Nanobody substitutions against a ParE-like toxin

The nanobody covers a surface formed mainly by the N-terminal strand and neighboring helices of its target, a ParE-like toxin domain protein from a type II bacterial toxin-antitoxin system. All structures here are modeled, and each binding outcome is predicted from them, not measured.

Target sequence: MRLLVTPTFARAVKKLHPRQKVELDEAVRIIAQDPGIGEAKVGDLAGVQVYKLRMANQLCLVAYRVMDADTVKLLMVGPHENFYRDLKRAES

Starting nanobody: QLQLVESGGGLVQAGGSMRLSCAASGSGIVSYSGWHRQAPGKQRELVAAILGAILIYDDSVKGRFTISRDNTKNTVYLQMNSLKVEDTAVYYCARGLYWFTPPNYWGQGTQVTVSS

Structure prediction before any mutation:
Amino acid sequence: MRLLVTPTFARAVKKLHPRQKVELDEAVRIIAQDPGIGEAKVGDLAGVQVYKLRMANQLCLVAYRVMDADTVKLLMVGPHENFYRDLKRAES
Amino acid sequence: QLQLVESGGGLVQAGGSMRLSCAASGSGIVSYSGWHRQAPGKQRELVAAILGAILIYDDSVKGRFTISRDNTKNTVYLQMNSLKVEDTAVYYCARGLYWFTPPNYWGQGTQVTVSS
């Protein structure tokens, strides 16, 4: 499994607290093992999957695309609030 | 404890290829093996990594760079093809426990310069 990291995802990761980074590491491993685990989005976000998790007791989301059988592109990570608005803007 | 030594850097023309090596000696508990780079005036950024069975690439190097590992030699490689001037940076080998936390061990870095 190959993971591609976008500039948006990389910047978001740099802002996370150390404990959140460890929890993100585990979430990304789960996504890599089962790319279908996320909720498939529709409309403006067609082709995007979103995985929900708690990081440091905060509800957060990871957005990604399944590019092919061996490749996932990580798009965005962050708090649930305003996540979809920000994701739509980044993907427009 | 764990010491990392990079080799293979230098000057290369755009479109060319280069292979970096990172030999590790000593002991330490690690699961992350990665390459980072830092261009002048920029922050150090991830280029490619191995985390367990997962290969991780910055989107800008996908299809051009390949990370690999030889556990019998305790060595990690970065094959860089189709090099661009923007790939010019100091490349650092890193080892640690987690991808998203700062690596525990760093090499001293090797300069890669891509000329047009």
């Amino acid at each position: 499994m190959r993971l591609l990291v976008t500039p948006t995802f990389a910047r978001a990761v740099k802002k996370l607290h150390p404990r959140q980074k460890v929890e993100l590491d585990e979430a990304v491993r789960i996504i890599a093992q089962d790319p279908g685990i996320g909720e498939a989005k529709v409309g403006d976000l067609a082709g995007v999957q979103v995985y929900k998790l708690r990081m440091a007791n905060q509800l957060c989301l990871v957005a990604y695309r399944v590019m092919d059988a061996d490749t996932v592109k990580l798009l965005m990570v962050g708090p649930h609030e305003n996540f979809y608005r920000d994701l739509k803007r980044a993907e427009s | 404890q764990l010491q990392l030594v990079e080799s293979g850097g230098g000057l290369v023309q755009a479109g060319g290829s280069m292979r970096l090596s990172c030999a590790a000696s000593g002991s330490g508990i690690v699961s992350y093996s990665g390459w980072h780079r830092q261009a002048p005036g920029k922050q150090r950024e991830l280029v490619a990594a191995i985390l367990g069975a997962i290969l991780i690439y910055d989107d800008s190097v996908k299809g051009r760079f390949t990370i690999s590992r030889d556990n019998t030699k305790n060595t990690v490689y970065l094959q860089m093809n189709s090099l661009k001037v923007e790939d010019t940076a100091v490349y650092y080998c890193a080892r640690g426990l987690y991808w998203f936390t700062p690596p525990n061990y760093w090499g001293q870095g090797t300069q890669v310069t891509v000329s047009s």

Numbering is sequential along each chain, not an antibody scheme. Residues belong to the binder unless marked as the target's. The start is the first running best.

Design 1. I54E with W99L leaves predicted affinity about the same. In CDR2, I54 contacts target L3, R29 and A32, and glutamate retains only the alanine. In CDR3, L99 loses tryptophan's packing against target L3, V5, V28 and L74 but keeps the backbone hydrogen bond to target D25, suggesting that the large ring is dispensable.

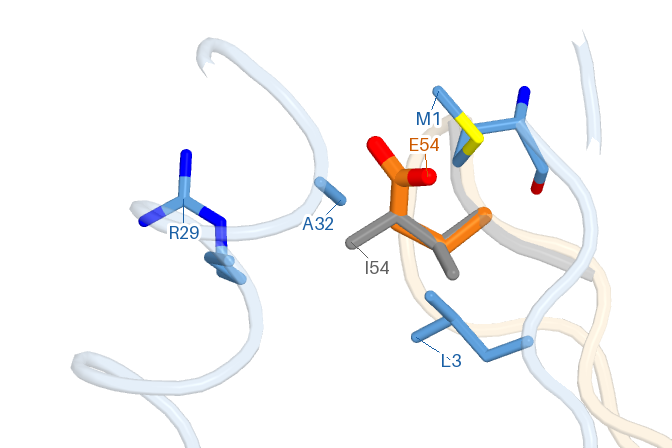
I54E beside target M1, L3, R29 and A32, with the old side chain gray, the new one orange and target residues blue. These views use one predicted model apiece and draw its polar contacts as dashes; some don't hold up in repeat predictions, and the text doesn't count them.

Design 2. G52W with I56H is predicted to impair binding severely. G52 starts without a steady partner, while I56 rests on target L3. The variant cannot be placed reliably. Crowding at 52 or a polar ring at 56 could be responsible.

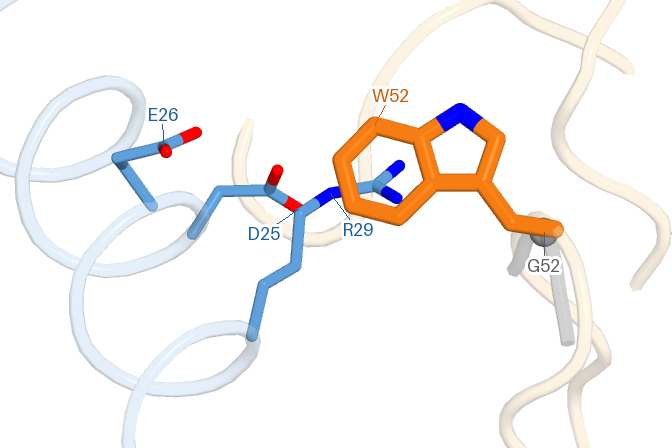
G52W overlaid on the starting pose, near target D25, E26 and R29.

Design 3. With L51Q, G52A, Y98E and T101V, predicted affinity is essentially unchanged. Q51 replaces packing against target R29 with a hydrogen bond. E98 loses tyrosine's contact with target V22 and forms a salt bridge to target R29, but sits near the like-charged target D25. V101 lies more closely against target K21 and V22. Gains and costs may cancel.

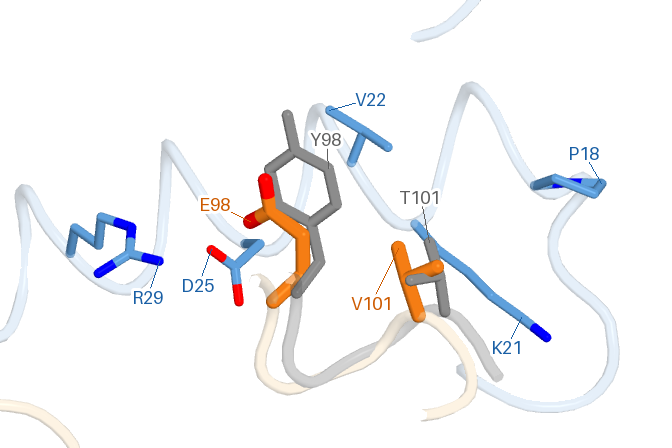
Y98E and T101V with target P18, K21, V22, D25 and R29.

Design 4. Y57P with D58F sharply decreases predicted affinity. Y57 ordinarily lies against target R2 and pairs its backbone with target L3 and V5, while D58 only grazes that valine. No dependable pose emerges. Proline lacks an amide hydrogen and plausibly disrupts the strand pairing, though F58 may contribute.

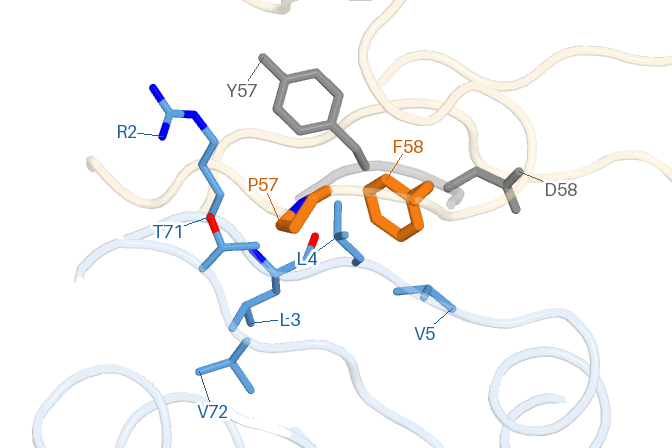
Y57P and D58F overlaid on the starting pose, along target R2, L3, L4 and V5.

Design 5. I54L with F100H is predicted to impair binding. F100 nestles among target F9, V13, K21, L24, D25 and V28. Histidine hydrogen-bonds to target D25 but loses target F9 and V28, probably a poor trade in a largely hydrophobic pocket. L54 also exchanges target L3 and R29 for target M1, and W99 loses its backbone hydrogen bond.

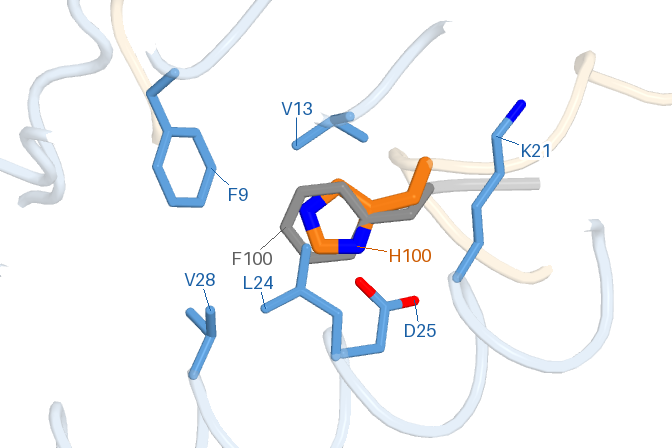
F100H among target F9, V13, K21, L24, D25 and V28.

Design 6. Under G52Q, L55F, Y57L and Y98P, predicted affinity decreases greatly. Originally, L55 and Y57 pair with the target strand and Y98 contacts target V22 and D25. The new placement is uncertain, so explanations such as bulk at 52 or a proline-distorted CDR3 remain conjecture.

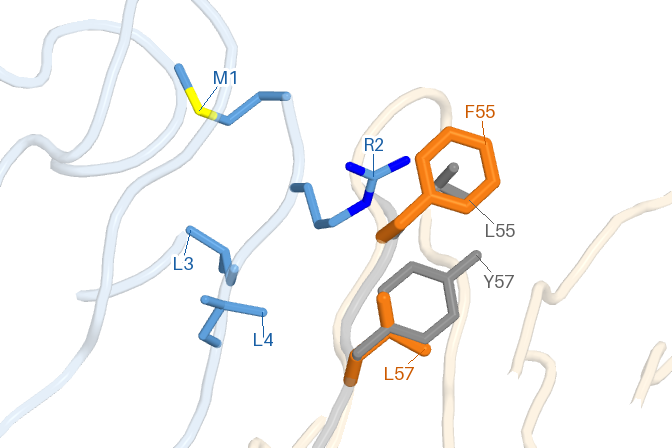
Y57L and L55F along target M1, R2, L3 and L4.

Design 7. L51F with W99Y decreases predicted affinity. F51 meets target R29 as leucine does. Y99 keeps the backbone bond to target D25 but sheds tryptophan's hydrophobic contacts. Design 1 tolerates the same loss, so the cost may lie in tyrosine's hydroxyl or in F51.

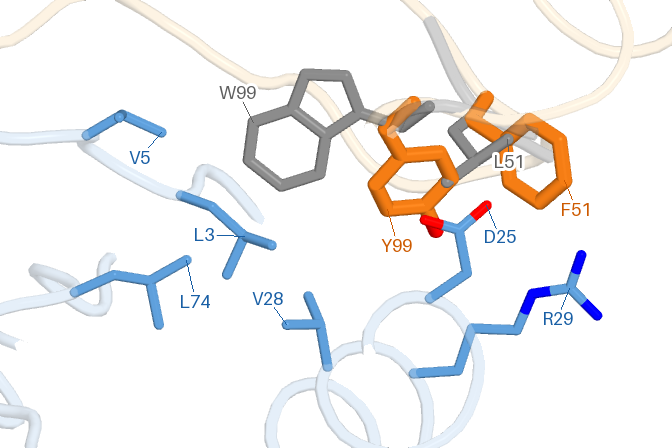
W99Y and L51F with target L3, V5, D25, V28, R29 and L74.

Design 8. D58W with F100K is predicted to impair binding heavily. Tryptophan adds bulk at a marginal contact with target V5, and lysine replaces the ring between the target helices. There is no trustworthy pose, but burying a charge in that pocket would likely be costly.

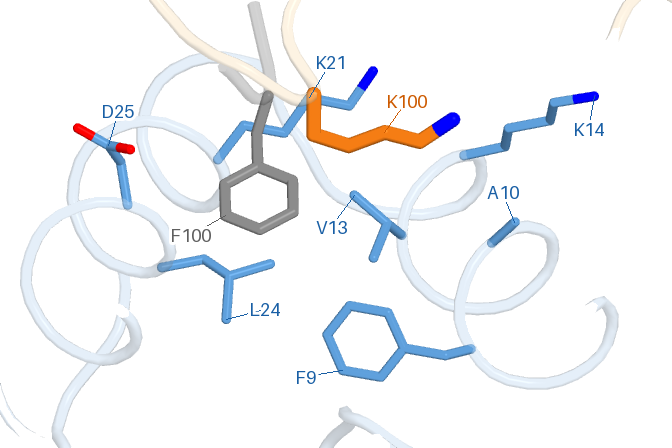
F100K near target F9, V13, K21, L24 and D25.

Design 9. With Y98N and W99R, predicted affinity decreases steeply. The original rings cover target side chains including V22, L3 and V28, and the new contacts cannot be assigned. Polar and charged replacements probably suit these nonpolar partners poorly.

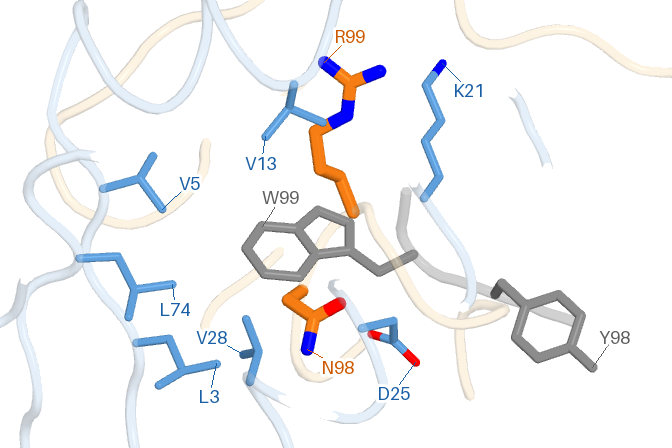
W99R and Y98N near target L3, V5, D25, V28 and L74.

Design 10. L55P with Y57F is predicted to impair binding. F57 preserves tyrosine's contacts. P55 touches target R2 and stays paired with target L3, but loses the backbone hydrogen bond to target M1. Proline's missing amide hydrogen seems the likelier cause.

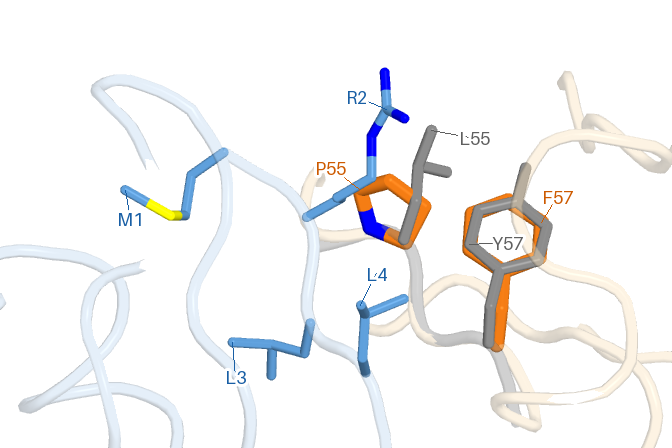
Y57F and L55P beside target M1, R2, L3 and L4.

Design 11. L51Q, L55M, I56W and F100Y together greatly decrease predicted affinity. The replaced residues engage target R29, the target strand and the helical pocket, and the variant has no reliable placement. W56 may be too large beside target L3, or the pocket may reject the hydroxyl of Y100.

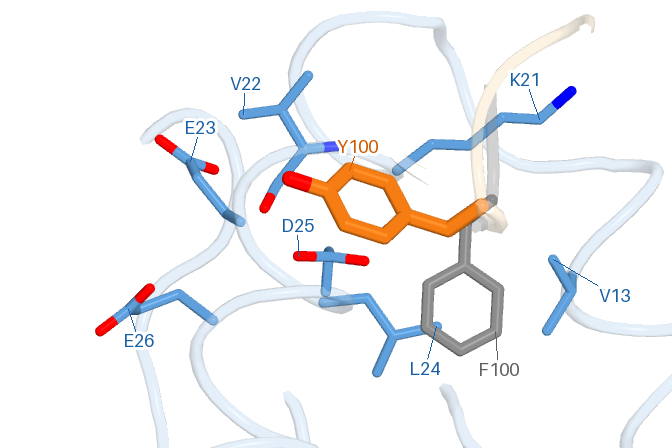
F100Y overlaid on the starting pose, near target V13, K21, L24 and D25.

Design 12. S33M with T101V is predicted to improve binding, and both enter the running best. T101 only brushes target P18, K21 and V22, whereas V101 settles against target V22. Trading a hydroxyl for a methyl may help here. Position 33 in CDR1 has no steady target contact before or after, but could act indirectly.

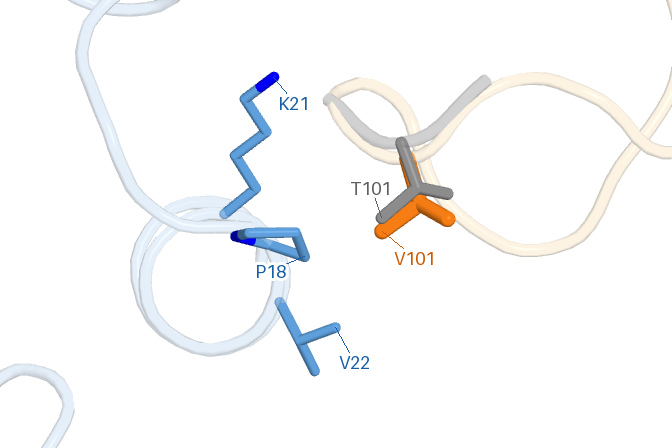
T101V beside target P18, K21 and V22.

Design 13. Y98W with W99Y sharply decreases predicted affinity. W98 keeps target V22 and D25 and adds target E26. Y99 contacts target D25 and V28 but loses target L3, V5 and L74, while F100 slips off target K21. As in design 7, a hydroxyl at 99 may be unwelcome, though the bulkier W98 could also matter.

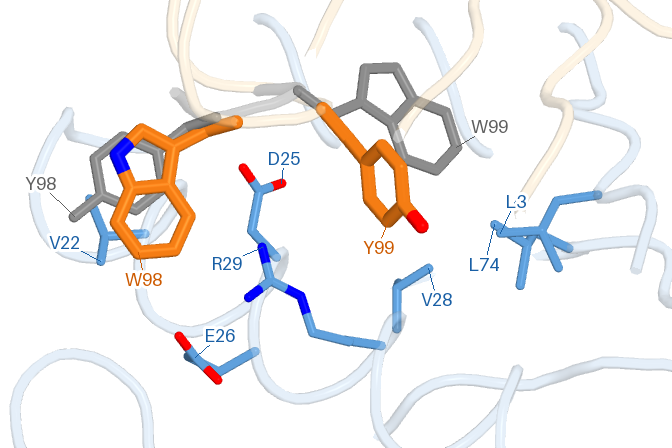
W99Y and Y98W with target L3, V22, D25, E26, V28 and L74.

Design 14. S31W, L55I, Y57V and V101Y are predicted to impair binding severely. I55 and V57 preserve the strand pairing, Y101 adds target P18, and W31 finds no steady partner. Elsewhere, Q43 loses its hydrogen bond to target K14, and L51 and I54 both leave target R29, suggesting an unfavorable shift across the interface.

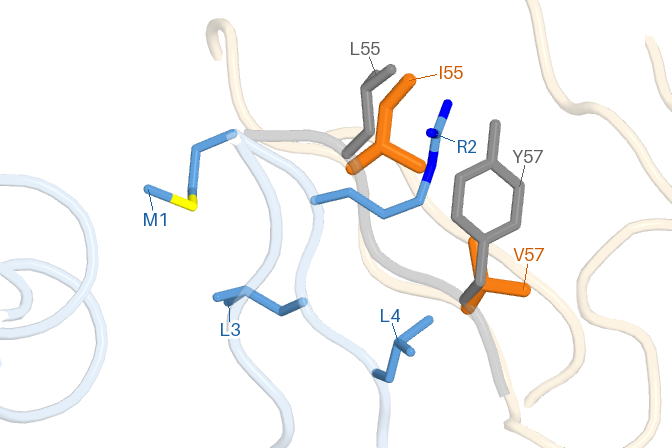
Y57V and L55I along target M1, R2, L3 and L4.

Design 15. With A53S and I56M, predicted affinity increases, giving a new running best. Position 53 still only skims target M1. M56 keeps isoleucine's contact with target L3 and reaches target V5, while W99 leaves both and lies against target D25. Flexible methionine may fit this hydrophobic patch better, although its effect is not isolated.

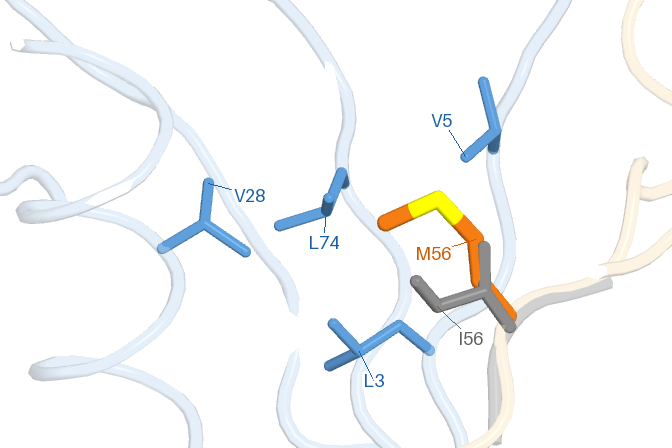
I56M with target L3, V5, V28 and L74.

Design 16. S53R, I54W, W99S and F100Y bring a large decrease in predicted affinity. Beforehand, I54 contacts target M1 and L3, W99 meets target D25, and F100 fills the pocket. The new pose is unresolved. Added polarity at 99 and 100 is a plausible cause, as is bulk in CDR2.

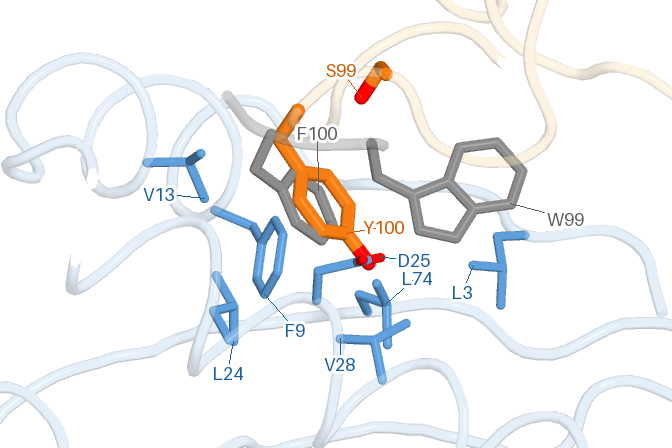
F100Y and W99S among target L3, F9, V13, L24, D25, V28 and L74.

Design 17. L55Q, Y98L, W99F and V101T are predicted to improve binding, and all are carried forward. Q55 keeps the backbone bonds to target M1 and L3, and F99 retains tryptophan's hold on target D25. L98 contacts target V22 as well as D25, perhaps compensating as the restored T101 loosens from target K21 and V22. I54 regains target R29. No single substitution can be credited.

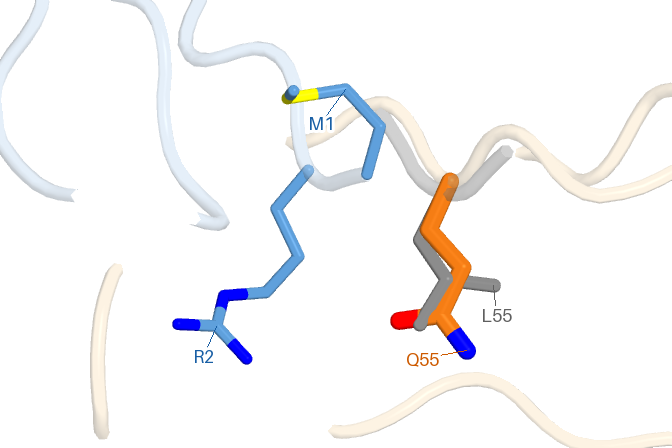
L55Q beside target M1 and R2.

Design 17 is the overall best, with predicted affinity far above the start and a confidently modeled interface. It carries S33M, A53S, L55Q, I56M, Y98L and W99F.

Final nanobody: QLQLVESGGGLVQAGGSMRLSCAASGSGIVSYMGWHRQAPGKQRELVAAILGSIQMYDDSVKGRFTISRDNTKNTVYLQMNSLKVEDTAVYYCARGLLFFTPPNYWGQGTQVTVSS

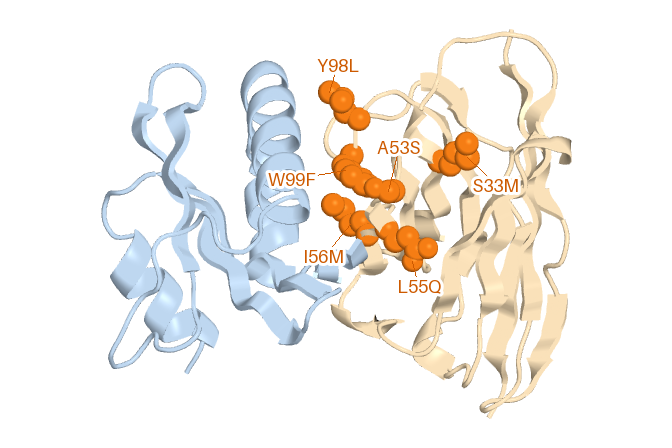
The final complex, with the target pale blue, the binder pale orange and side chains that differ from the start as orange spheres.

The predictions favor a binder that pairs with the target's N-terminal strand through the backbones of 55, 57 and 59. Position 55 accepts leucine or glutamine, while every design replacing Y57 fares worse. Alongside, I54 and M56 cover nonpolar target side chains. In the framework, Q43 hydrogen-bonds to target K14, D59 forms a salt bridge with target K73, and K62 rests on target L4.

On the helices, the predictions favor phenylalanine at 100, a nonpolar residue such as phenylalanine at 99 with its backbone bonded to target D25, and a modest aliphatic side chain at 98 or 101 against target V22. Although the substitutions all come in groups, the results argue against proline in the paired strand, large residues at 52, rings at 56 or 58, and polar or charged groups at 99 and 100, including tyrosine's hydroxyl.